User: The target is a SWIM zinc finger family protein from Megasphaera, possibly a single domain of it.

Target sequence: MDLGNWRDFFSSKIYKRGERYYEEGDVSDLKCTEKQITADVYGSDIYEVTIDLDDGQVEGMDCTCPYAEQGEYCKHMVAVLLAAEDEELDEAADAGQKKASWQDILQRLSGKRKINRWI

Starting antibody Fv: VH: QVQLVQSGAEVKKPGASVKVSCKAFGQTFTEFLIHWVRQAPGQGLEWVGWINPENGNTNYAQKFQGRVTMTRDTSISTAYMELSRLRSDDTAVYYCARSSNKINILIIWGQGTMVTVSS VL: DIQMTQSPSSVSASVGDRVTIACRASESISSELNWYQQRPGKAPQLLIYAASHYQSGVPSRFSGSGSGTDFTLTINSLQPEDFATYYCQQGYSEPVTFGGGTKLEIK

Modelled complex:
């Protein structure tokens, strides 16, 4: 699983449920780094999602919900992946729309995010 | 995006009752609690109670026990708060807000309903 | 019932200033402390939950910290739109209780 093909790892039923959570604004406290995506998802409880990354590969996903504690891929993971994807796309679009030089892009992204996560 | 839309302002006499509605827009009405919080003019926030839209269970602040009734109609995604035997110190803006079932975080608020109690 | 004591009750500050608001619970609430912003004539809006978790769309100049009984909301580089009243609220036990509010006035 990687950030380019993660959708293939969820059933259409789970994907649609997770999409509803994302669209209804139930993902919060989203934090994205080169090594990790974390967020909270409002459901019957507040569920914490953690997605471990290595060079664009998803090394693991965790959620504190009962379904994920049984080893299943849950709707809350879908919601967080959609939120992270939308956040990363917005940042990439801002950088690309200005026809920024390579030096300008590197300066904006130095210290926090690697550009290879957008590809 | 979820929104909570409340009924319009009300003017009542002491001893009357008022029923305020709170309509939820979105697909998750029964997945969250609906809280009611009031704010007297120039004052702070006071919790009235919550209703669970899934099963109709309620929890009321002791101050309102015996005067407040919270109900819902899941077919129109609407919660109600009725306050009886009104007195002048019940004059306030009444807000609905939603939380998770297990955690009292008031995530999204209605616009408020002004209830004025005067002779 | 858990009483929430908020200080100061009001503060006057300039655009660009740093403002710190304190909230104290009468007994431990772990980290179940939430912060709301209420602009004049508007409903409250959630800013921070669980002491230091941020609601979607909250500007990075807002930060929360604390656990147990003592909690802090900090606004760095104050902006004109931050003119509002701020409430803390414990979610640890019912009845849900709020602090008395802190009115932030911009000079």
């Amino acid at each position: 699983m990687d950030l380019g093909n993660w959708r293939d790892f969820f059933s259409s039923k789970i994907y649609k449920r997770g999409e509803r959570y994302y669209e209804e604004g139930d993902v919060s406290d989203l934090k994205c780094t080169e090594k990790q995506i974390t967020a909270d998802v409002y459901g019957s409880d507040i569920y914490e999602v953690t997605i471990d990354l290595d060079d664009g590969q998803v090394e693991g996903m965790d959620c504190t919900c009962p379904y994920a504690e049984q080893g299943e891929y849950c709707k809350h993971m879908v919601a967080v992946l959609l939120a992270a994807e939308d956040e990363e796309l917005d940042e990439a679009a801002d950088a690309g729309q200005k026809k920024a030089s390579w030096q300008d892009i590197l300066q904006r992204l130095s210290g926090k995010r690697k550009i290879n996560r957008w590809i | 995006q979820v929104q909570l839309v409340q009924s319009g302002a009300e003017v009542k006499k002491p001893g009357a009752s008022v029923k305020v509605s709170c309509k939820a827009f979105g697909q998750t009405f029964t997945e969250f609690l609906i809280h009611w919080v009031r704010q007297a003019p120039g004052q702070g926030l006071e919790w009235v109670g919550w209703i669970n839209p899934e099963n109709g269970n309620t929890n009321y602040a002791q101050k309102f026990q015996g005067r407040v009734t919270m109900t819902r109609d899941t077919s129109i995604s609407t919660a109600y708060m009725e306050l009886s035997r009104l007195r002048s110190d019940d004059t306030a803006v009444y807000y609905c807000a939603r939380s998770s079932n297990k955690i009292n975080i008031l995530i999204i608020w209605g616009q408020g309903t002004m209830v004025t109690v005067s002779s | 019932d858990i009483q929430m004591t908020q200080s100061p009750s009001s503060v006057s500050a300039s655009v660009g200033d740093r403002v710190t608001i304190a909230c104290r619970a009468s007994e431990s609430i772990s980290s179940e402390l939430n912060w709301y912003q209420q602009r004049p004539g508007k409903a409250p809006q959630l800013l921070i939950y669980a002491a230091s978790h941020y609601q979607s769309g909250v500007p990075s100049r807002f930060s929360g910290s604390g656990s147990g009984t003592d909690f802090t909301l900090t606004i760095n580089s104050l902006q004109p739109e931050d003119f509002a009243t701020y409430y803390c609220q414990q979610g640890y036990s019912e009845p849900v209780t709020f602090g008395g509010g802190t009115k932030l006035e911009i000079k």

Where does the antibody sit?

Advisor: The site spans the target's helical R20, Y21 and E24, the loop from D26 to D29, and the strands and loop from D40 to I46. It is rich in acidic residues, with nonpolar surface at Y42 and I46. Numbering is sequential along each chain. All structures and mutation effects here are computed predictions, not measurements.

User: What does heavy S100->R + light S52->N do?

Advisor: This design is predicted to bind much worse than the start, which stays the parent, meaning the best design so far. Heavy S100 rests against target D45, and light S52 only grazes target D29. The mutant has no reliable pose, so its contacts cannot explain the loss.

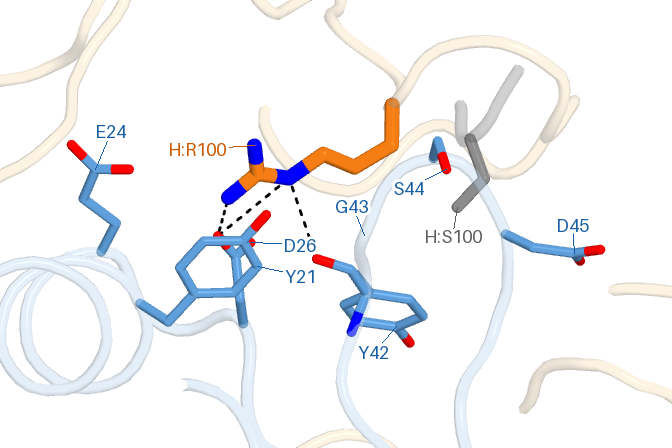
Heavy S100->R, with the old side chain in gray, the new in orange, and target residues including Y42 and D45 in blue. Dashes in these pictures mark polar contacts in a single prediction; the discussion ignores those that don't recur across predictions.

User: And heavy K102->N + light Y54->L?

Advisor: Predicted affinity decreases sharply. In the parent, heavy K102 makes a backbone hydrogen bond with target S44 and lies against D45, while light Y54 pairs with the backbone of target D29. Such bonds could survive a side-chain swap, but the mutant's placement is too uncertain to tell.

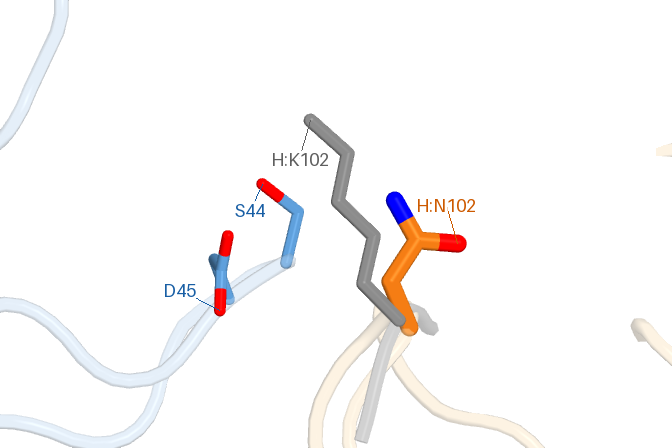
Heavy K102->N, overlaid on the parent's pose beside target S44 and D45.

User: What about heavy Q27->Y + light H53->K?

Advisor: The pair is predicted to bind worse. Heavy Q27 hydrogen-bonds to target R20 and E24, and light H53 to target D29 and D40. Lysine might seem suited to those aspartates, but no dependable pose emerges, and neither mutation can be blamed alone.

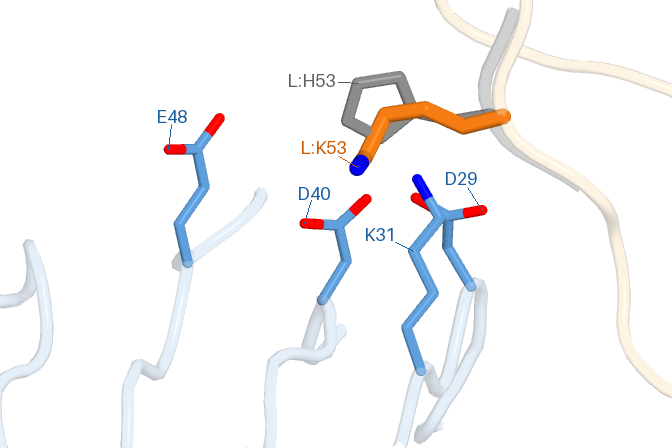
Light H53->K, overlaid on the parent's pose near target D29, K31, D40 and E48.

User: How does heavy S100->P fare?

Advisor: Predicted affinity increases greatly, and this design becomes the parent. Where serine leans on target D45, proline lightly brushes the stretch from Y42 to I46, and heavy V2 gains a backbone hydrogen bond with target E24. These modest changes hardly explain the gain. Proline restricts the backbone, so it may hold CDR-H3 in a shape that fits.

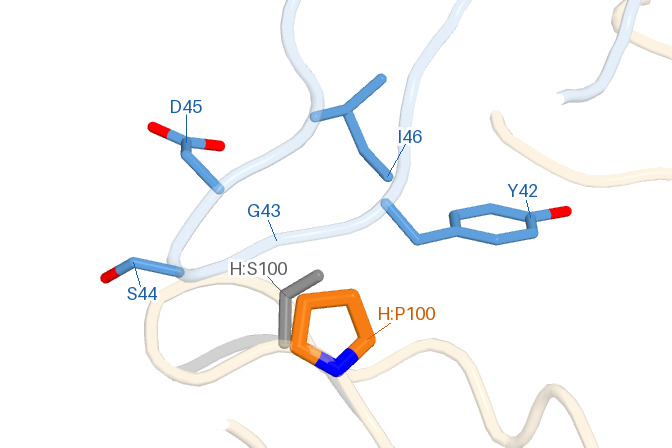
Heavy S100->P beside target Y42 through I46.

User: What happens with heavy T28->S?

Advisor: It is predicted to be tolerated, with no clear gain, so the parent stays. Serine keeps this CDR-H1 position's hydrogen bond to target E24 but loses threonine's packing. Heavy E31 gains a salt bridge with target R20 while heavy R98 loses its bridge to E24, perhaps balancing out.

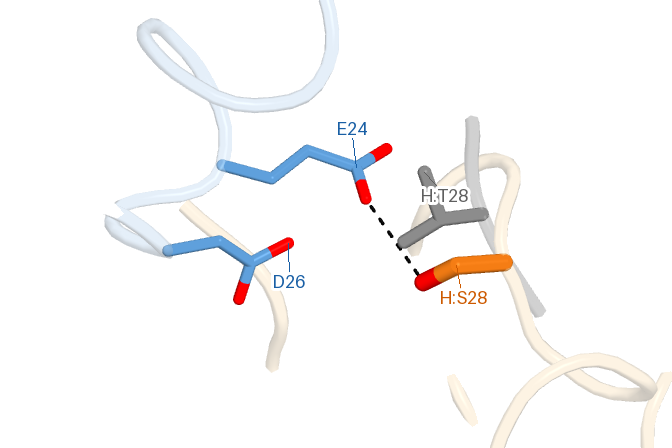
Heavy T28->S near target E24 and D26.

User: And light Y49->L?

Advisor: This is predicted to be severely damaging. The framework tyrosine hydrogen-bonds to target S28 and D40 and packs against them and Y42. The mutant cannot be placed with confidence. Leucine has neither the hydroxyl nor the flat ring, which probably suit this partly polar, partly aromatic patch.

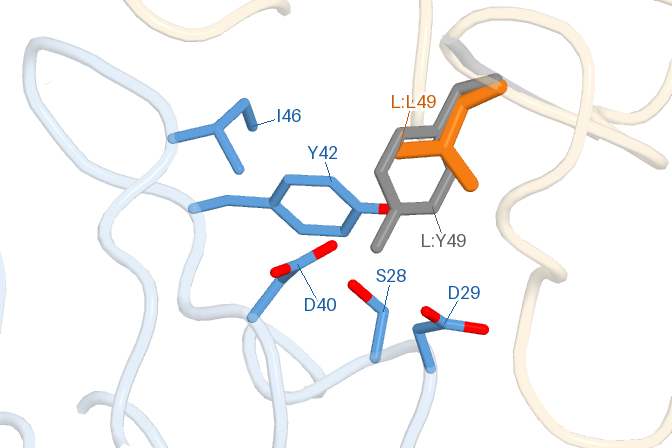
Light Y49->L, overlaid on the parent's pose by target S28, D40 and Y42.

User: What does heavy I107->K do?

Advisor: The design is predicted to bind much worse. Heavy I107, in CDR-H3, lies against target Y42. Lysine keeps that contact and adds a salt bridge to target D26 and a hydrogen bond to the G25 backbone. However, heavy Q1 and V2 lose backbone bonds to target E23 and E24. Those losses, or the cost of partly burying a charge, may outweigh the new bonds.

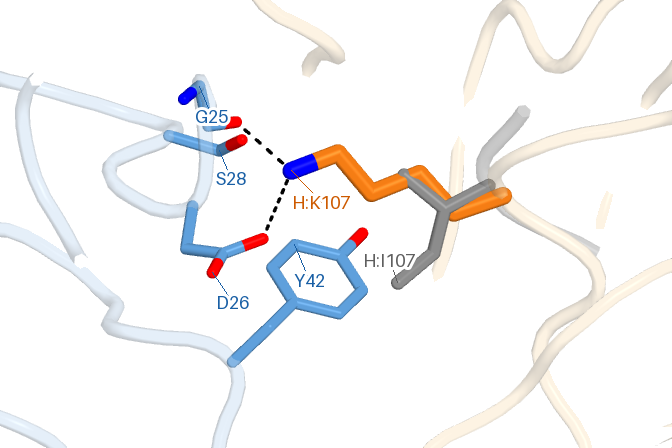
Heavy I107->K among target G25, D26, S28 and Y42.

User: How about light H53->Y + light Y54->M?

Advisor: Predicted affinity decreases steeply, and the pose is uncertain. Both CDR-L2 residues hydrogen-bond to target D29 in the parent, and light H53 also reaches target D40. The larger tyrosine may fit poorly between those aspartates, though its effect cannot be separated from methionine's.

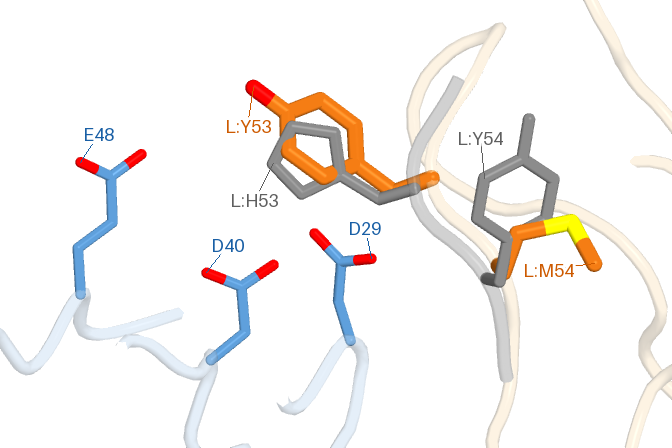
Light H53->Y + light Y54->M near target D29, D40 and E48.

User: And heavy G26->Y + heavy I103->V?

Advisor: Together they are predicted to be advantageous, and both carry forward. Heavy G26 scarcely reaches target E24, whereas tyrosine packs against it. Valine keeps isoleucine's hydrophobic contact with target I46. Heavy T28 shifts its packing from target E24 to R20, and heavy Q1 and V2 lose their backbone bonds here too, so that loss need not be decisive. The added ring may help, but neither mutation is tested alone.

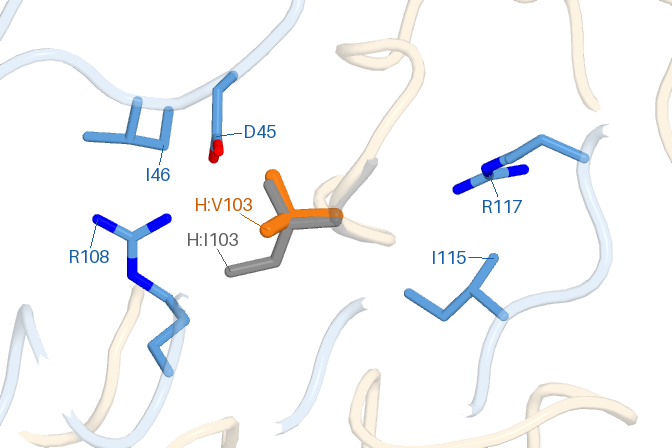
Heavy I103->V near target D45 and I46, with the old binder overlaid on the new pose.

User: What about heavy T28->S + heavy N101->Q?

Advisor: This design is predicted to bind better and becomes the parent. Serine keeps the hydrogen bond to target E24 but gives up packing against R20. Glutamine, like asparagine, touches target S44 and pairs with its backbone. The contacts do not explain the gain. Serine's earlier neutrality hints at glutamine, but that result comes from a different parent.

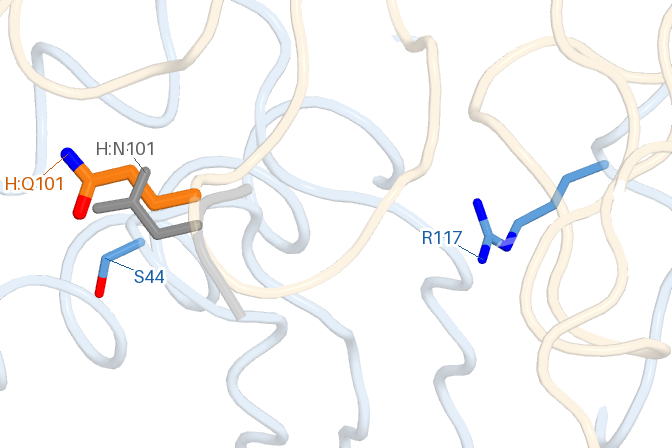
Heavy N101->Q with target S44 and R117.

User: How does heavy Q27->Y + heavy E31->T fare?

Advisor: Predicted affinity decreases. Heavy E31 forms a salt bridge with target R20 and a hydrogen bond to Y21, while the shorter, neutral threonine merely skims G43 and S44. Tyrosine at heavy 27 lies against target E24 but drops glutamine's contact with R20. The pair probably loosens the hold on the target helix.

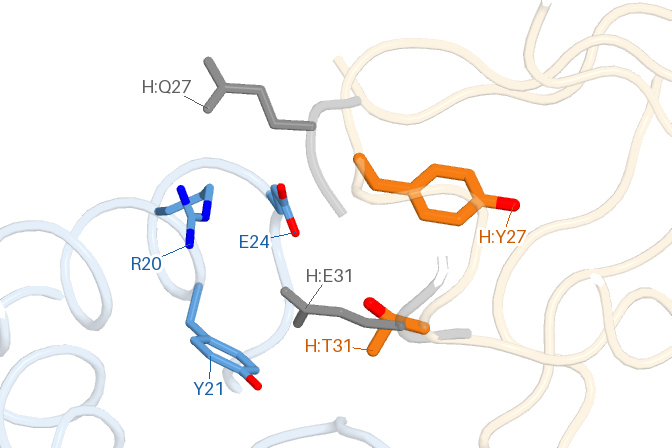
Heavy Q27->Y + heavy E31->T by target R20, Y21 and E24.

User: And heavy R98->N?

Advisor: It is predicted to be highly damaging, leaving no trustworthy pose. Heavy R98, at the base of CDR-H3, forms salt bridges with target E24 and D26. Asparagine is uncharged and much shorter, so it presumably cannot engage this acidic patch in the same way.

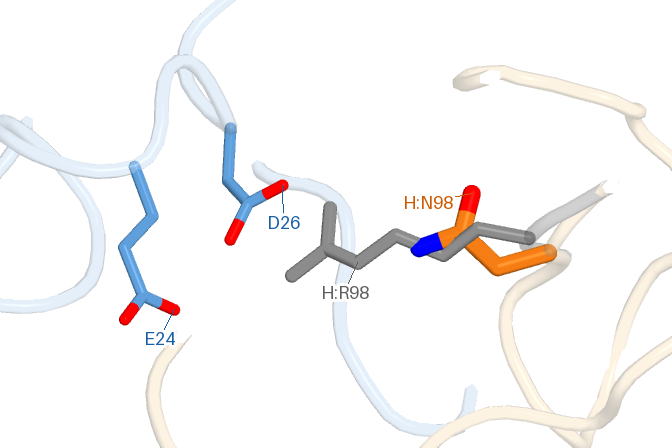
Heavy R98->N, overlaid on the parent's pose beside target E24 and D26.

User: What does heavy S28->N + light Y54->F do?

Advisor: Predicted affinity is about unchanged, and the parent stays. Asparagine loses serine's hydrogen bond to target E24, while phenylalanine preserves the backbone bonding to target D29. This suggests that the hydroxyls at both positions are dispensable.

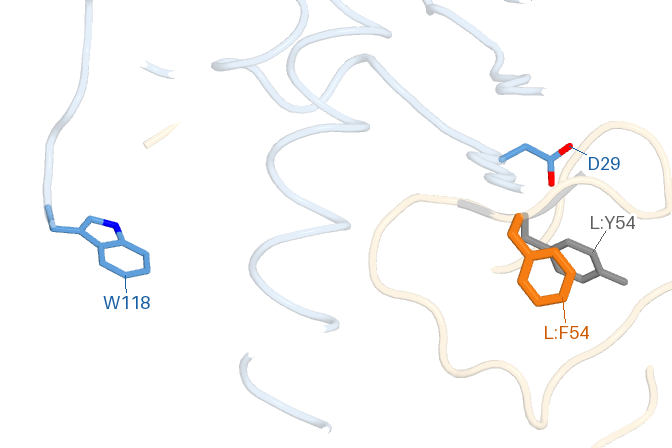
Light Y54->F with target D29 and W118.

User: How about heavy I105->R + light Y54->Q?

Advisor: The design is predicted to bind far worse. In the parent, heavy I105 packs against target I46 and light Y54 bonds to target D29, but the mutant has no reliable placement. Putting a charge at a hydrophobic contact is a plausible cause, although losing the aromatic ring may also matter.

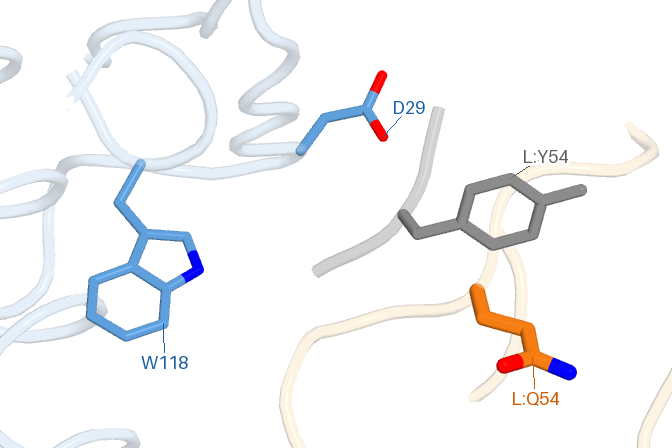
Light Y54->Q near target D29 and W118.

User: And heavy Q27->Y + light Y54->R?

Advisor: This pair is predicted to be damaging. Arginine keeps the backbone bonding to target D29 and extends it to S28. Tyrosine at heavy 27 again leaves target R20 and packs against E24, while heavy S28 and R98 lose their bonds to target E24, and heavy E31 its bond to Y21. Every design with heavy Q27->Y fares worse, which casts suspicion on it, though it never appears alone.

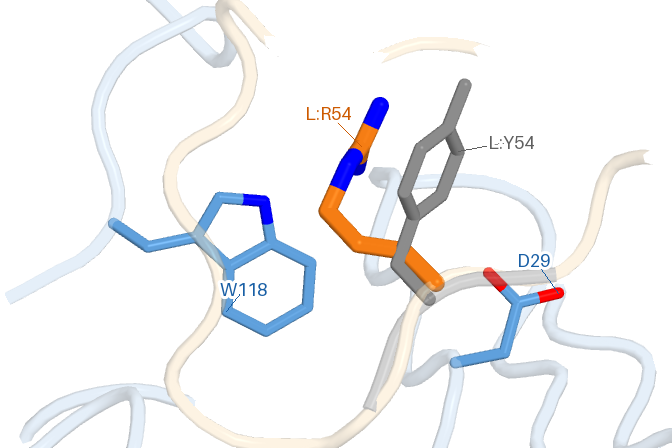
Light Y54->R beside target D29 and W118.

User: What happens with light Q55->N?

Advisor: It is predicted to be tolerated, without displacing the parent. The shorter amide still hydrogen-bonds to target Y42 but no longer packs against it. That packing may matter little, or new contacts from heavy E31 to target Y21, G43 and S44 may compensate.

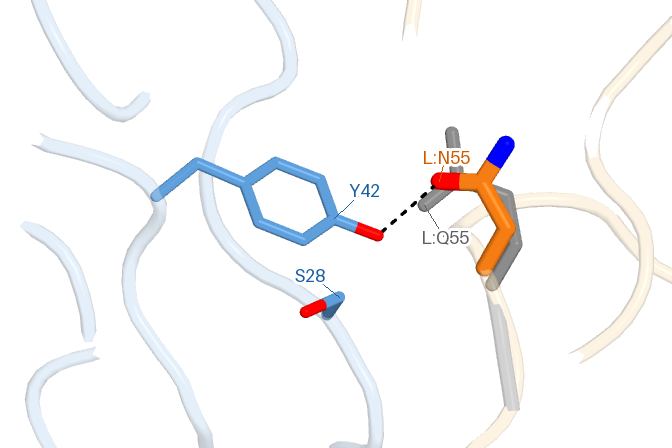
Light Q55->N with target S28 and Y42.

User: Which design is best overall?

Advisor: It is the one carrying heavy G26->Y + T28->S + S100->P + N101->Q + I103->V, with the light chain unchanged. It is predicted to bind far better than the start, and its interface is modelled with confidence.

Its sequence: VH: QVQLVQSGAEVKKPGASVKVSCKAFYQSFTEFLIHWVRQAPGQGLEWVGWINPENGNTNYAQKFQGRVTMTRDTSISTAYMELSRLRSDDTAVYYCARSPQKVNILIIWGQGTMVTVSS VL: DIQMTQSPSSVSASVGDRVTIACRASESISSELNWYQQRPGKAPQLLIYAASHYQSGVPSRFSGSGSGTDFTLTINSLQPEDFATYYCQQGYSEPVTFGGGTKLEIK

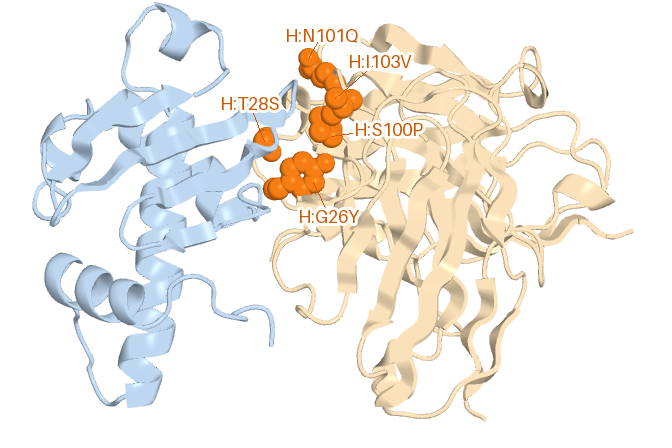
The whole final complex, with the target in pale blue, the binder in pale orange and side chains that differ from the start as orange spheres.

User: What does this target want from a binder?

Advisor: The predictions favor arginine at heavy 98 facing target E24 and D26, tyrosine at light 49 across target S28, D40 and Y42, a nonpolar side chain at heavy 107 against target Y42, and proline at heavy 100. Single mutations support each of these.

With less certainty, paired mutations favor aliphatic residues at heavy 103 and 105 on target I46, glutamine at heavy 101 beside target S44, and histidine at light 53 between target D29 and D40. Along the target helix they favor heavy Y26, Q27 and E31. Heavy 28 accepts small polar residues, light 54 tyrosine or phenylalanine, and light 55 either amide.

The predictions argue against removing the charge of heavy R98, replacing light Y49 with leucine, or adding positive charge simply because the site is acidic. Every design that introduces lysine or arginine is predicted to bind worse, even where a new salt bridge forms.